Side-chain swaps in a minibinder against RNA ligase

The target was RNA ligase: MTAAGDGGDDHDTDGMIALLPTAEDAKRLAVGDVSVEELHLTLAYLPDVTAFTESTQSAFLAEMARWASRTPRISGEVNGAGNLGGGVAVWLVNAPGLTDRRSGLVDWMESDADEQVEMPAVSHDFDGFLPHITYASGGVTPGDPIPGVYGPVTFDRLRVSLRGKHTDVPLGSTDGISGRQTETPETRSAVA

The starting binder was: MKYFLVVKLKYKNGNGEEDEATFVFPADSPIDALDMAADLTDKFSKFMNVLELEIEFKAKEYE

Folding the sequences together gives this model.
Amino acid sequence: MTAAGDGGDDHDTDGMIALLPTAEDAKRLAVGDVSVEELHLTLAYLPDVTAFTESTQSAFLAEMARWASRTPRISGEVNGAGNLGGGVAVWLVNAPGLTDRRSGLVDWMESDADEQVEMPAVSHDFDGFLPHITYASGGVTPGDPIPGVYGPVTFDRLRVSLRGKHTDVPLGSTDGISGRQTETPETRSAVA
Amino acid sequence: MKYFLVVKLKYKNGNGEEDEATFVFPADSPIDALDMAADLTDKFSKFMNVLELEIEFKAKEYE
Repeated sequence: MTAAGDGGDDHDTDGMIALLPTAEDAKRLAVGDVSVEELHLTLAYLPDVTAFTESTQSAFLAEMARWASRTPRISGEVNGAGNLGGGVAVWLVNAPGLTDRRSGLVDWMESDADEQVEMPAVSHDFDGFLPHITYASGGVTPGDPIPGVYGPVTFDRLRVSLRGKHTDVPLGSTDGISGRQTETPETRSAVA
Repeated sequence: MKYFLVVKLKYKNGNGEEDEATFVFPADSPIDALDMAADLTDKFSKFMNVLELEIEFKAKEYE
């Protein structure tokens, strides 16, 4: 969901690249009508992805998966809340380094005139990047801070949505050490 | 005592139309709120074409 709400979303034509909060953080932040599974921090809105063929779409998704694999989990803080034009309620996120990572992604997507990978146009409806998570349709009246919501948030997946279809890719480790079997215990209970 | 900033913006959106936004930011102390106001002014100026920016500091005793 973009900050523009319903009017900017066209499932037949558009796309989005976004970060997803961990399930635990999403549960804490989903206090409005946006579900845990739909909470996201948009990195780029793509107004028109209809030029993709199947092969160029697959190549684009592969490039996004590579970007995700090179991007560690992103830690930040929900430090503000309010409404953003068009009547949506948002959590504001402060995450060190995120603006630079987003700028690198967008710059790479827009520099493809010298490369052979077709990239869809990125929306520039705003001059810059204000990290936020839409949590409700309709605005909020400014008032007291909401206790229990502010504080740490971690993003662990990249979502690429193309024409309403989501592809979720884990953010990566920058280190190959996790190749050991310590993450898959043999005696682990199936209990959640 | 709870401290927070209320930030109100008028800005020009991507269609060239004026729009508004309002945000609330909790602060740990009045000194933290002053630092936050400077940072928020910088962030919002970089995010959007800001026409008006108003930051109001509030202190409220909660029951």

All structures and binding changes here were computed from modelled interfaces, not measured.

Trial 1 was A21I/F23Y/V24A, in the binder's second strand. A21 touched the target's L84, F23 lay across A81 to L84, V90 and L92, and V24 paired its backbone with A81 and met P142 and P145. The thing to know about these swaps is that they greatly weakened the predicted interaction. No reliable pose emerged, possibly because added bulk and a hydroxyl disrupted a greasy patch.

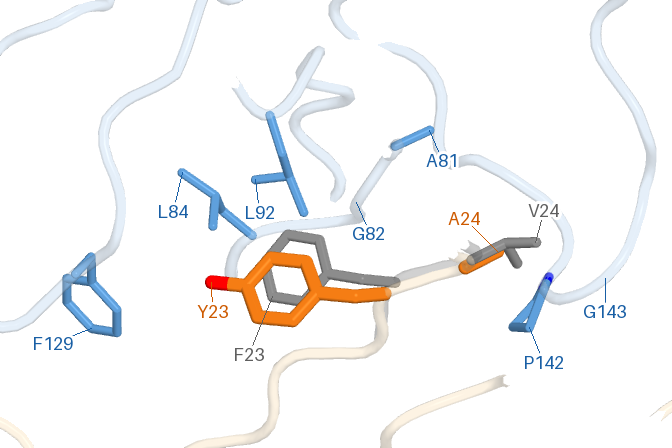
F23Y and V24A near target A81, L92 and P142, with old side chains gray, new ones orange and target residues blue. Dashes in these pictures mark polar contacts in a single prediction; the text counts only contacts that most of the models share.

Trial 2 was F23H/F25I/K60E. Besides F23, it replaced F25, which rested on the target's N79, G80 and L92, and K60, salt-bridged to target D144. The set was predicted to be highly detrimental to binding. It could not be placed confidently, and either the lost phenyl rings or the reversed charge could have been responsible.

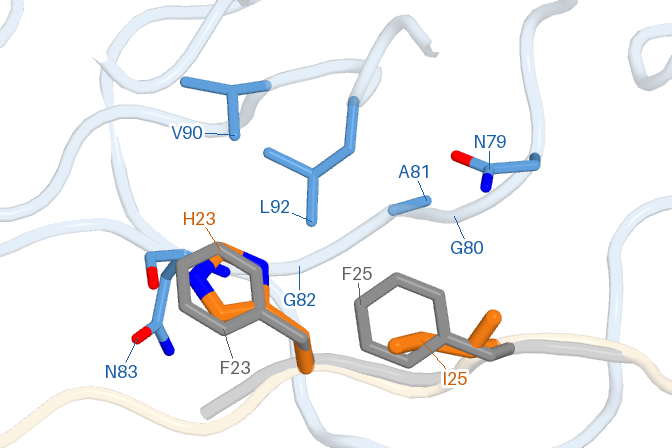
F23H and F25I laid onto the earlier pose, near target N79 to N83 and L92.

Trial 3 was K46E/F47L/M48E, where the binder's helix ends. K46 grazed the target's D127 and G128, F47 hydrogen-bonded to their backbones and covered F126 and G128 to L130, and M48 touched F126. Predicted binding was on par with the parent sequence, which stayed. L47 only brushed target F129 and neither glutamate held a contact, suggesting that the old contacts contributed little.

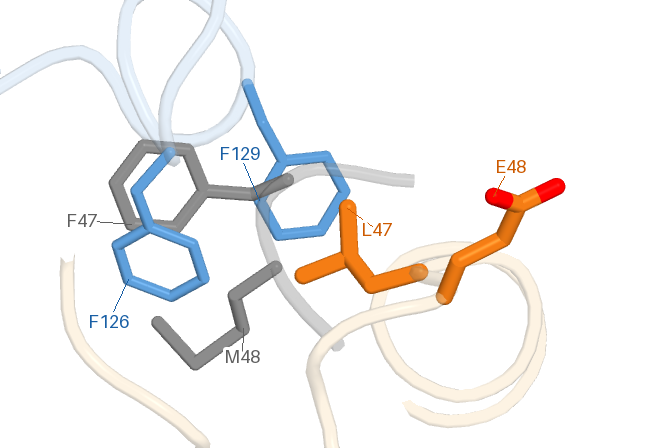
F47L and M48E near target F126 and F129, with the old binder laid onto the new pose.

Trial 4 was F4H/E20F/P26G. First-strand F4 touched the target's P145, E20 skimmed N83 to G85, and P26 sat against P145 and Y150. Engineered into the parent sequence, these swaps loosened modelled binding. G26 gained a backbone hydrogen bond to target N79, but the packing at positions 4 and 26 was lost, which probably mattered more.

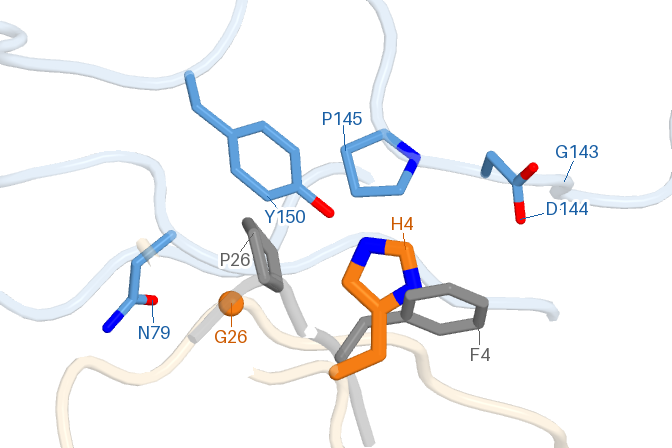
P26G and F4H near target N79, P145 and Y150.

Trial 5 was F47M alone, replacing the loop ring that covered the target's F126 and G128 to L130. It improved predicted binding and entered the parent sequence. M47 kept the backbone bond to target G128 and leaned on F129. Fewer contacts did not explain a gain, though a flexible side chain may have fitted this loop more easily.

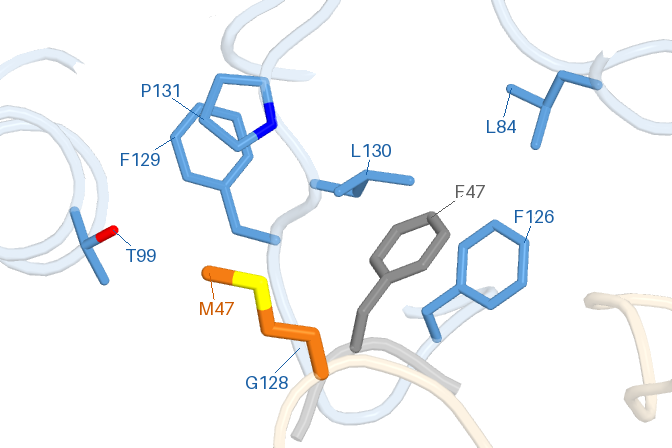
F47M beside target F126 to P131.

Trial 6 was Y11I, in the first strand. Y11 hydrogen-bonded to the backbone of the target's G85 and touched F126. The swap was predicted to reduce affinity. I11 made no lasting contact, presumably lacking tyrosine's reach and hydroxyl, and binder M47 lost its bond to target G128.

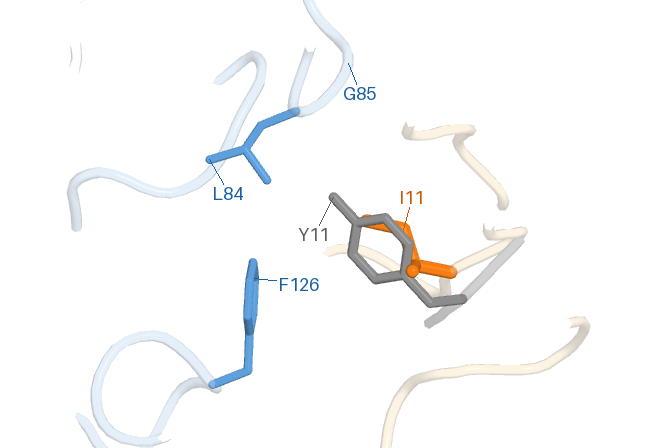
Y11I near target L84, G85 and F126.

Trial 7 was K12W/F23K/P26G. K12 had no stable partner, F23 touched the target's A81, G82, V90, L92 and L130, and P26 touched Y150. These swaps severely weakened the modelled interaction. No dependable pose remained, and a charge forced into the hydrophobic patch was the likeliest cause.

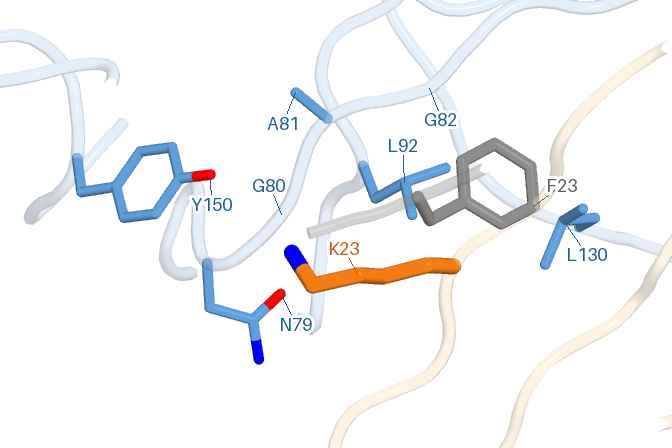
F23K near target A81, L92 and L130.

Trial 8 was F25W, at the ring resting on the target's N79, G80 and L92. It was predicted to be detrimental to binding. W25 kept those partners, but binder F23 lost target A81, G82 and V90, so the larger ring may have pushed its neighbour out of place.

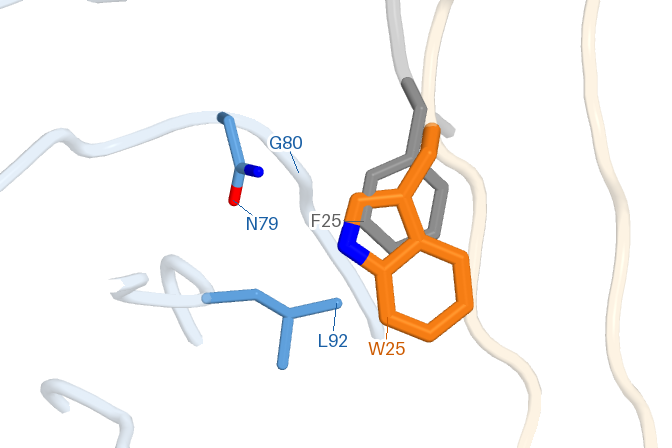
F25W against target N79, G80 and L92.

Trial 9 was G14P/D19N/F44L. Loop residue G14 grazed the target's D125, D19 lay against G85, and helix residue F44 covered L130. Computed binding was worse than that of the parent sequence. P14 reached target F126, but N19 let go and L44 hardly met L130, losses that apparently outweighed the gain.

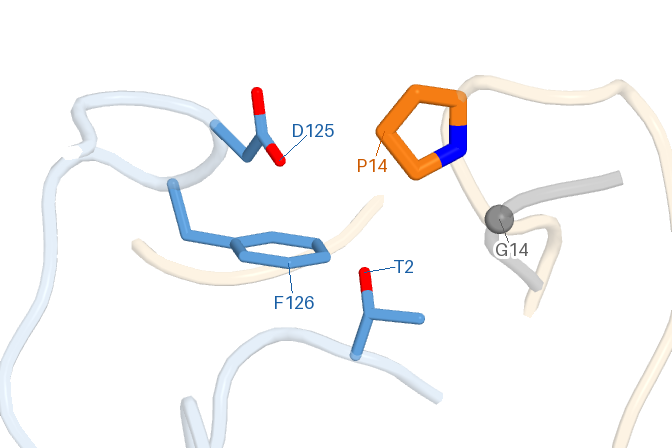
G14P near target D125 and F126, with the old binder laid onto the new pose.

Trial 10 was A21R/F23Q/N49S. A21 touched the target's L84, F23 occupied the patch around L92, and N49 skimmed D127. Together the swaps drastically loosened predicted binding. The complex had no trustworthy pose, plausibly because arginine and glutamine brought polar groups against the target's leucines.

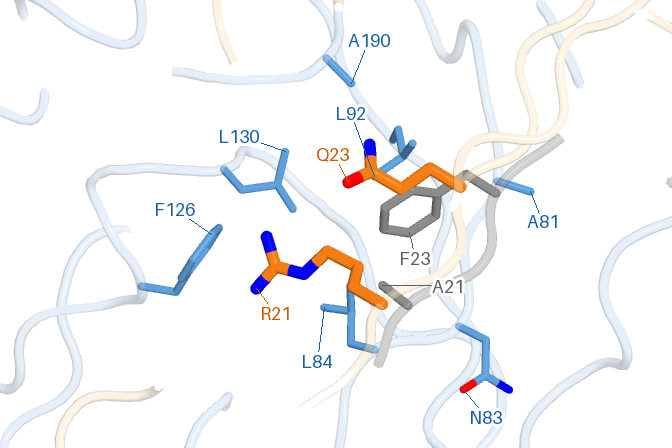
F23Q and A21R near target L84, L92 and L130.

Trial 11 was E20D/T22S/F25Y, all in the second strand. E20 and T22 paired their backbones with the target's G85 and N83, T22 also touched P142, and F25 met N79, G80 and L92. The swaps improved modelled binding and were all carried forward. Both backbone bonds survived, S22 lost target P142, and Y25 kept the same partners. These conservative changes preserved the strand pairing, but the contacts did not reveal what helped.

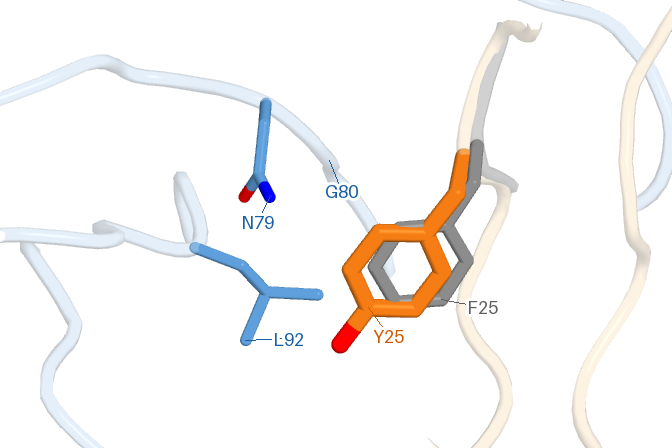
F25Y against target N79, G80 and L92.

Trial 12 was F4N/D20N/P26I. F4 and P26 shared the target's P145, P26 also touched Y150, and D20 paired with G85. The variant was predicted to reduce affinity sharply. N20 kept its pairing, and I26 kept its packing and added a backbone bond to target N79. However, N4 nearly left target P145 and binder Y11 lost its bond to G85, which may explain part of the drop.

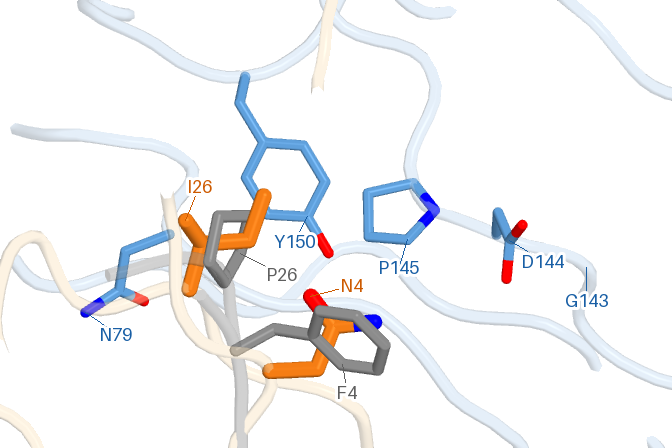
P26I and F4N near target N79, P145 and Y150.

Trial 13 was F23I/Y25L/K43R. F23 and Y25 covered neighbouring parts of the target's strands, sharing L92, while helix residue K43 had no regular partner. The predicted interaction was far weaker. No convincing pose was found, so hydrophobicity alone seemed insufficient. Isoleucine's branching or the missing ring at 25 may have spoiled the fit.

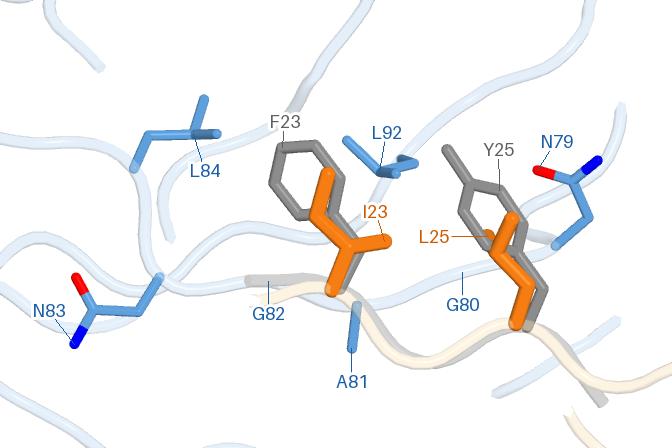
F23I and Y25L near target N79 to L84 and L92.

Trial 14 was V6T/S22Y/P26W. V6 made no consistent contact, S22 paired with the target's N83, and P26 touched P145 and Y150. The set was predicted to be detrimental to binding. Y22 reached target P142, while W26 bonded to the N79 backbone and spread onto N79 to A81 and D144. Binder V24 and Y25 lost target P145 and G80 respectively, hinting that the added bulk disturbed the strand.

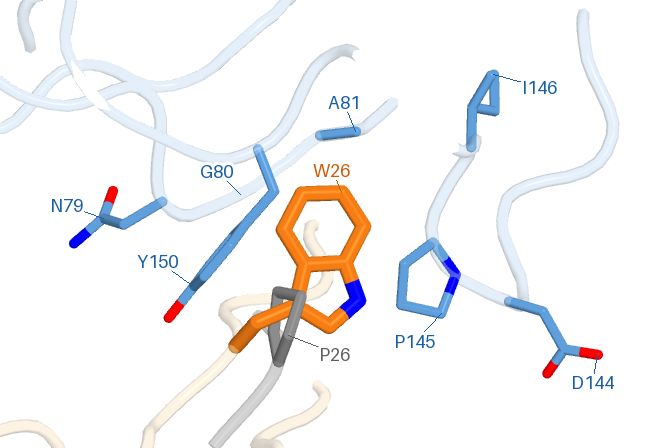
P26W among target N79 to A81, P145 and Y150.

Trial 15 was S22T/F23L/M48G. S22 paired with the target's N83, F23 touched A81, G82, L84, L92 and L130, and M48 grazed D127 and G128. Predicted binding was better than that of the parent sequence, and all three swaps were kept. The restored T22 held the pairing, L23 touched only target L92 and L130, and G48 skimmed D127. Leucine evidently could serve this patch, though no swap could be credited alone.

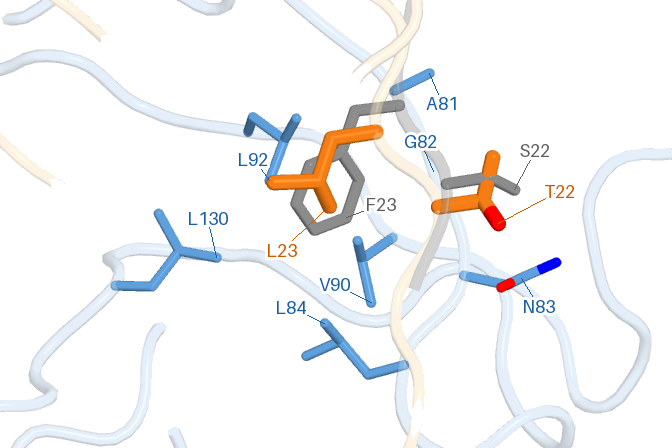
F23L and S22T near target N83, L92 and L130.

Trial 16 was K12R/G14H/D19E. K12 had no stable partner, G14 brushed the target's S123 and D125, and D19 lay against G85. The swaps left modelled binding about the same and were not kept. E19 retained its contact, R12 found none, and H14 touched and hydrogen-bonded to target D125, a bond perhaps too exposed to water to add much.

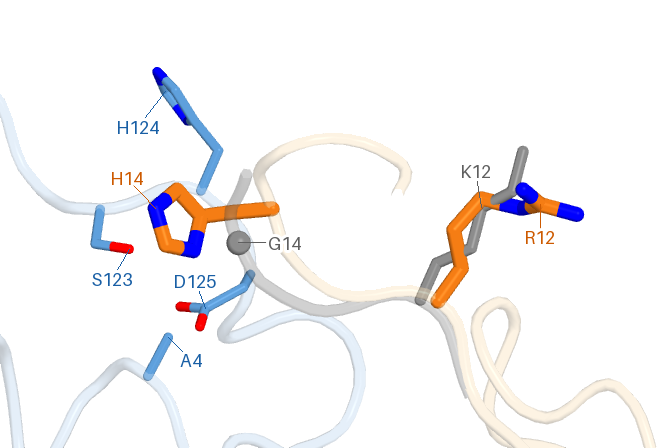
G14H and K12R near target S123 to D125.

Trial 17 was Y25S/P26L/K60Y. Y25 met the target's N79 and L92, P26 met Y150, and third-strand K60 no longer had a partner. The swaps greatly impaired predicted binding. L26 kept target Y150 and bonded to the N79 backbone, and Y60 grazed D144, but S25 hardly reached the target. Binder D20 and F44 also lost target G85 and L130, so removing the ring may have unsettled the whole interface.

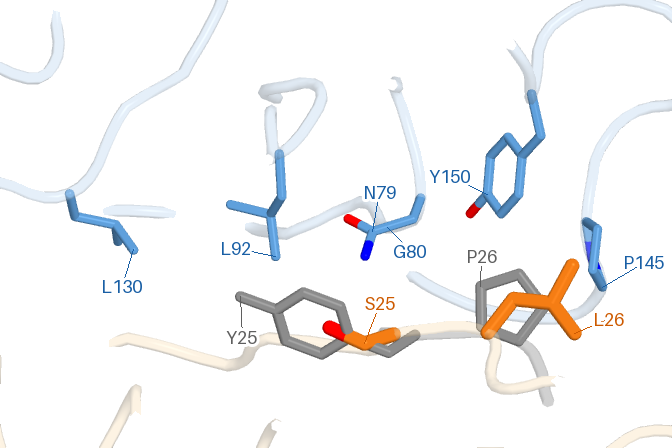
P26L and Y25S near target N79, L92 and Y150.

The best design came from trial 15 and differed from the start by E20D/F23L/F25Y/F47M/M48G. Its interface was confidently modelled, and its predicted binding was far better than the start's.

Its sequence was: MKYFLVVKLKYKNGNGEEDDATLVYPADSPIDALDMAADLTDKFSKMGNVLELEIEFKAKEYE

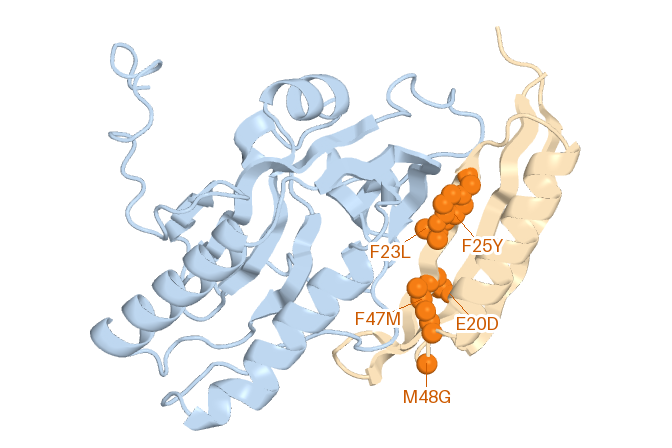
The final complex, with the target pale blue, the binder pale orange and the changed side chains as orange spheres.

The predictions favored a binder strand pairing through the backbones of positions 20, 22 and 24 with the target's G85, N83 and A81. Along it, they favored alanine at 21 against target L84, leucine or phenylalanine at 23 against L92 and L130, tyrosine or phenylalanine at 25 against N79 and L92, and proline at 26 against Y150. Around the strand, they favored the long reach of binder Y11, F44 over target L130, and methionine over phenylalanine at 47 beside target G128.

The swaps to avoid on these predictions were tryptophan at 25 and isoleucine at 11. Polar residues at 23, non-aromatic residues at 25 and replacements of F4 or P26 also fared badly, though only ever tested alongside other swaps. Extra contacts were a poor guide, since every variant that gained the backbone bond from position 26 to target N79 was predicted to bind worse.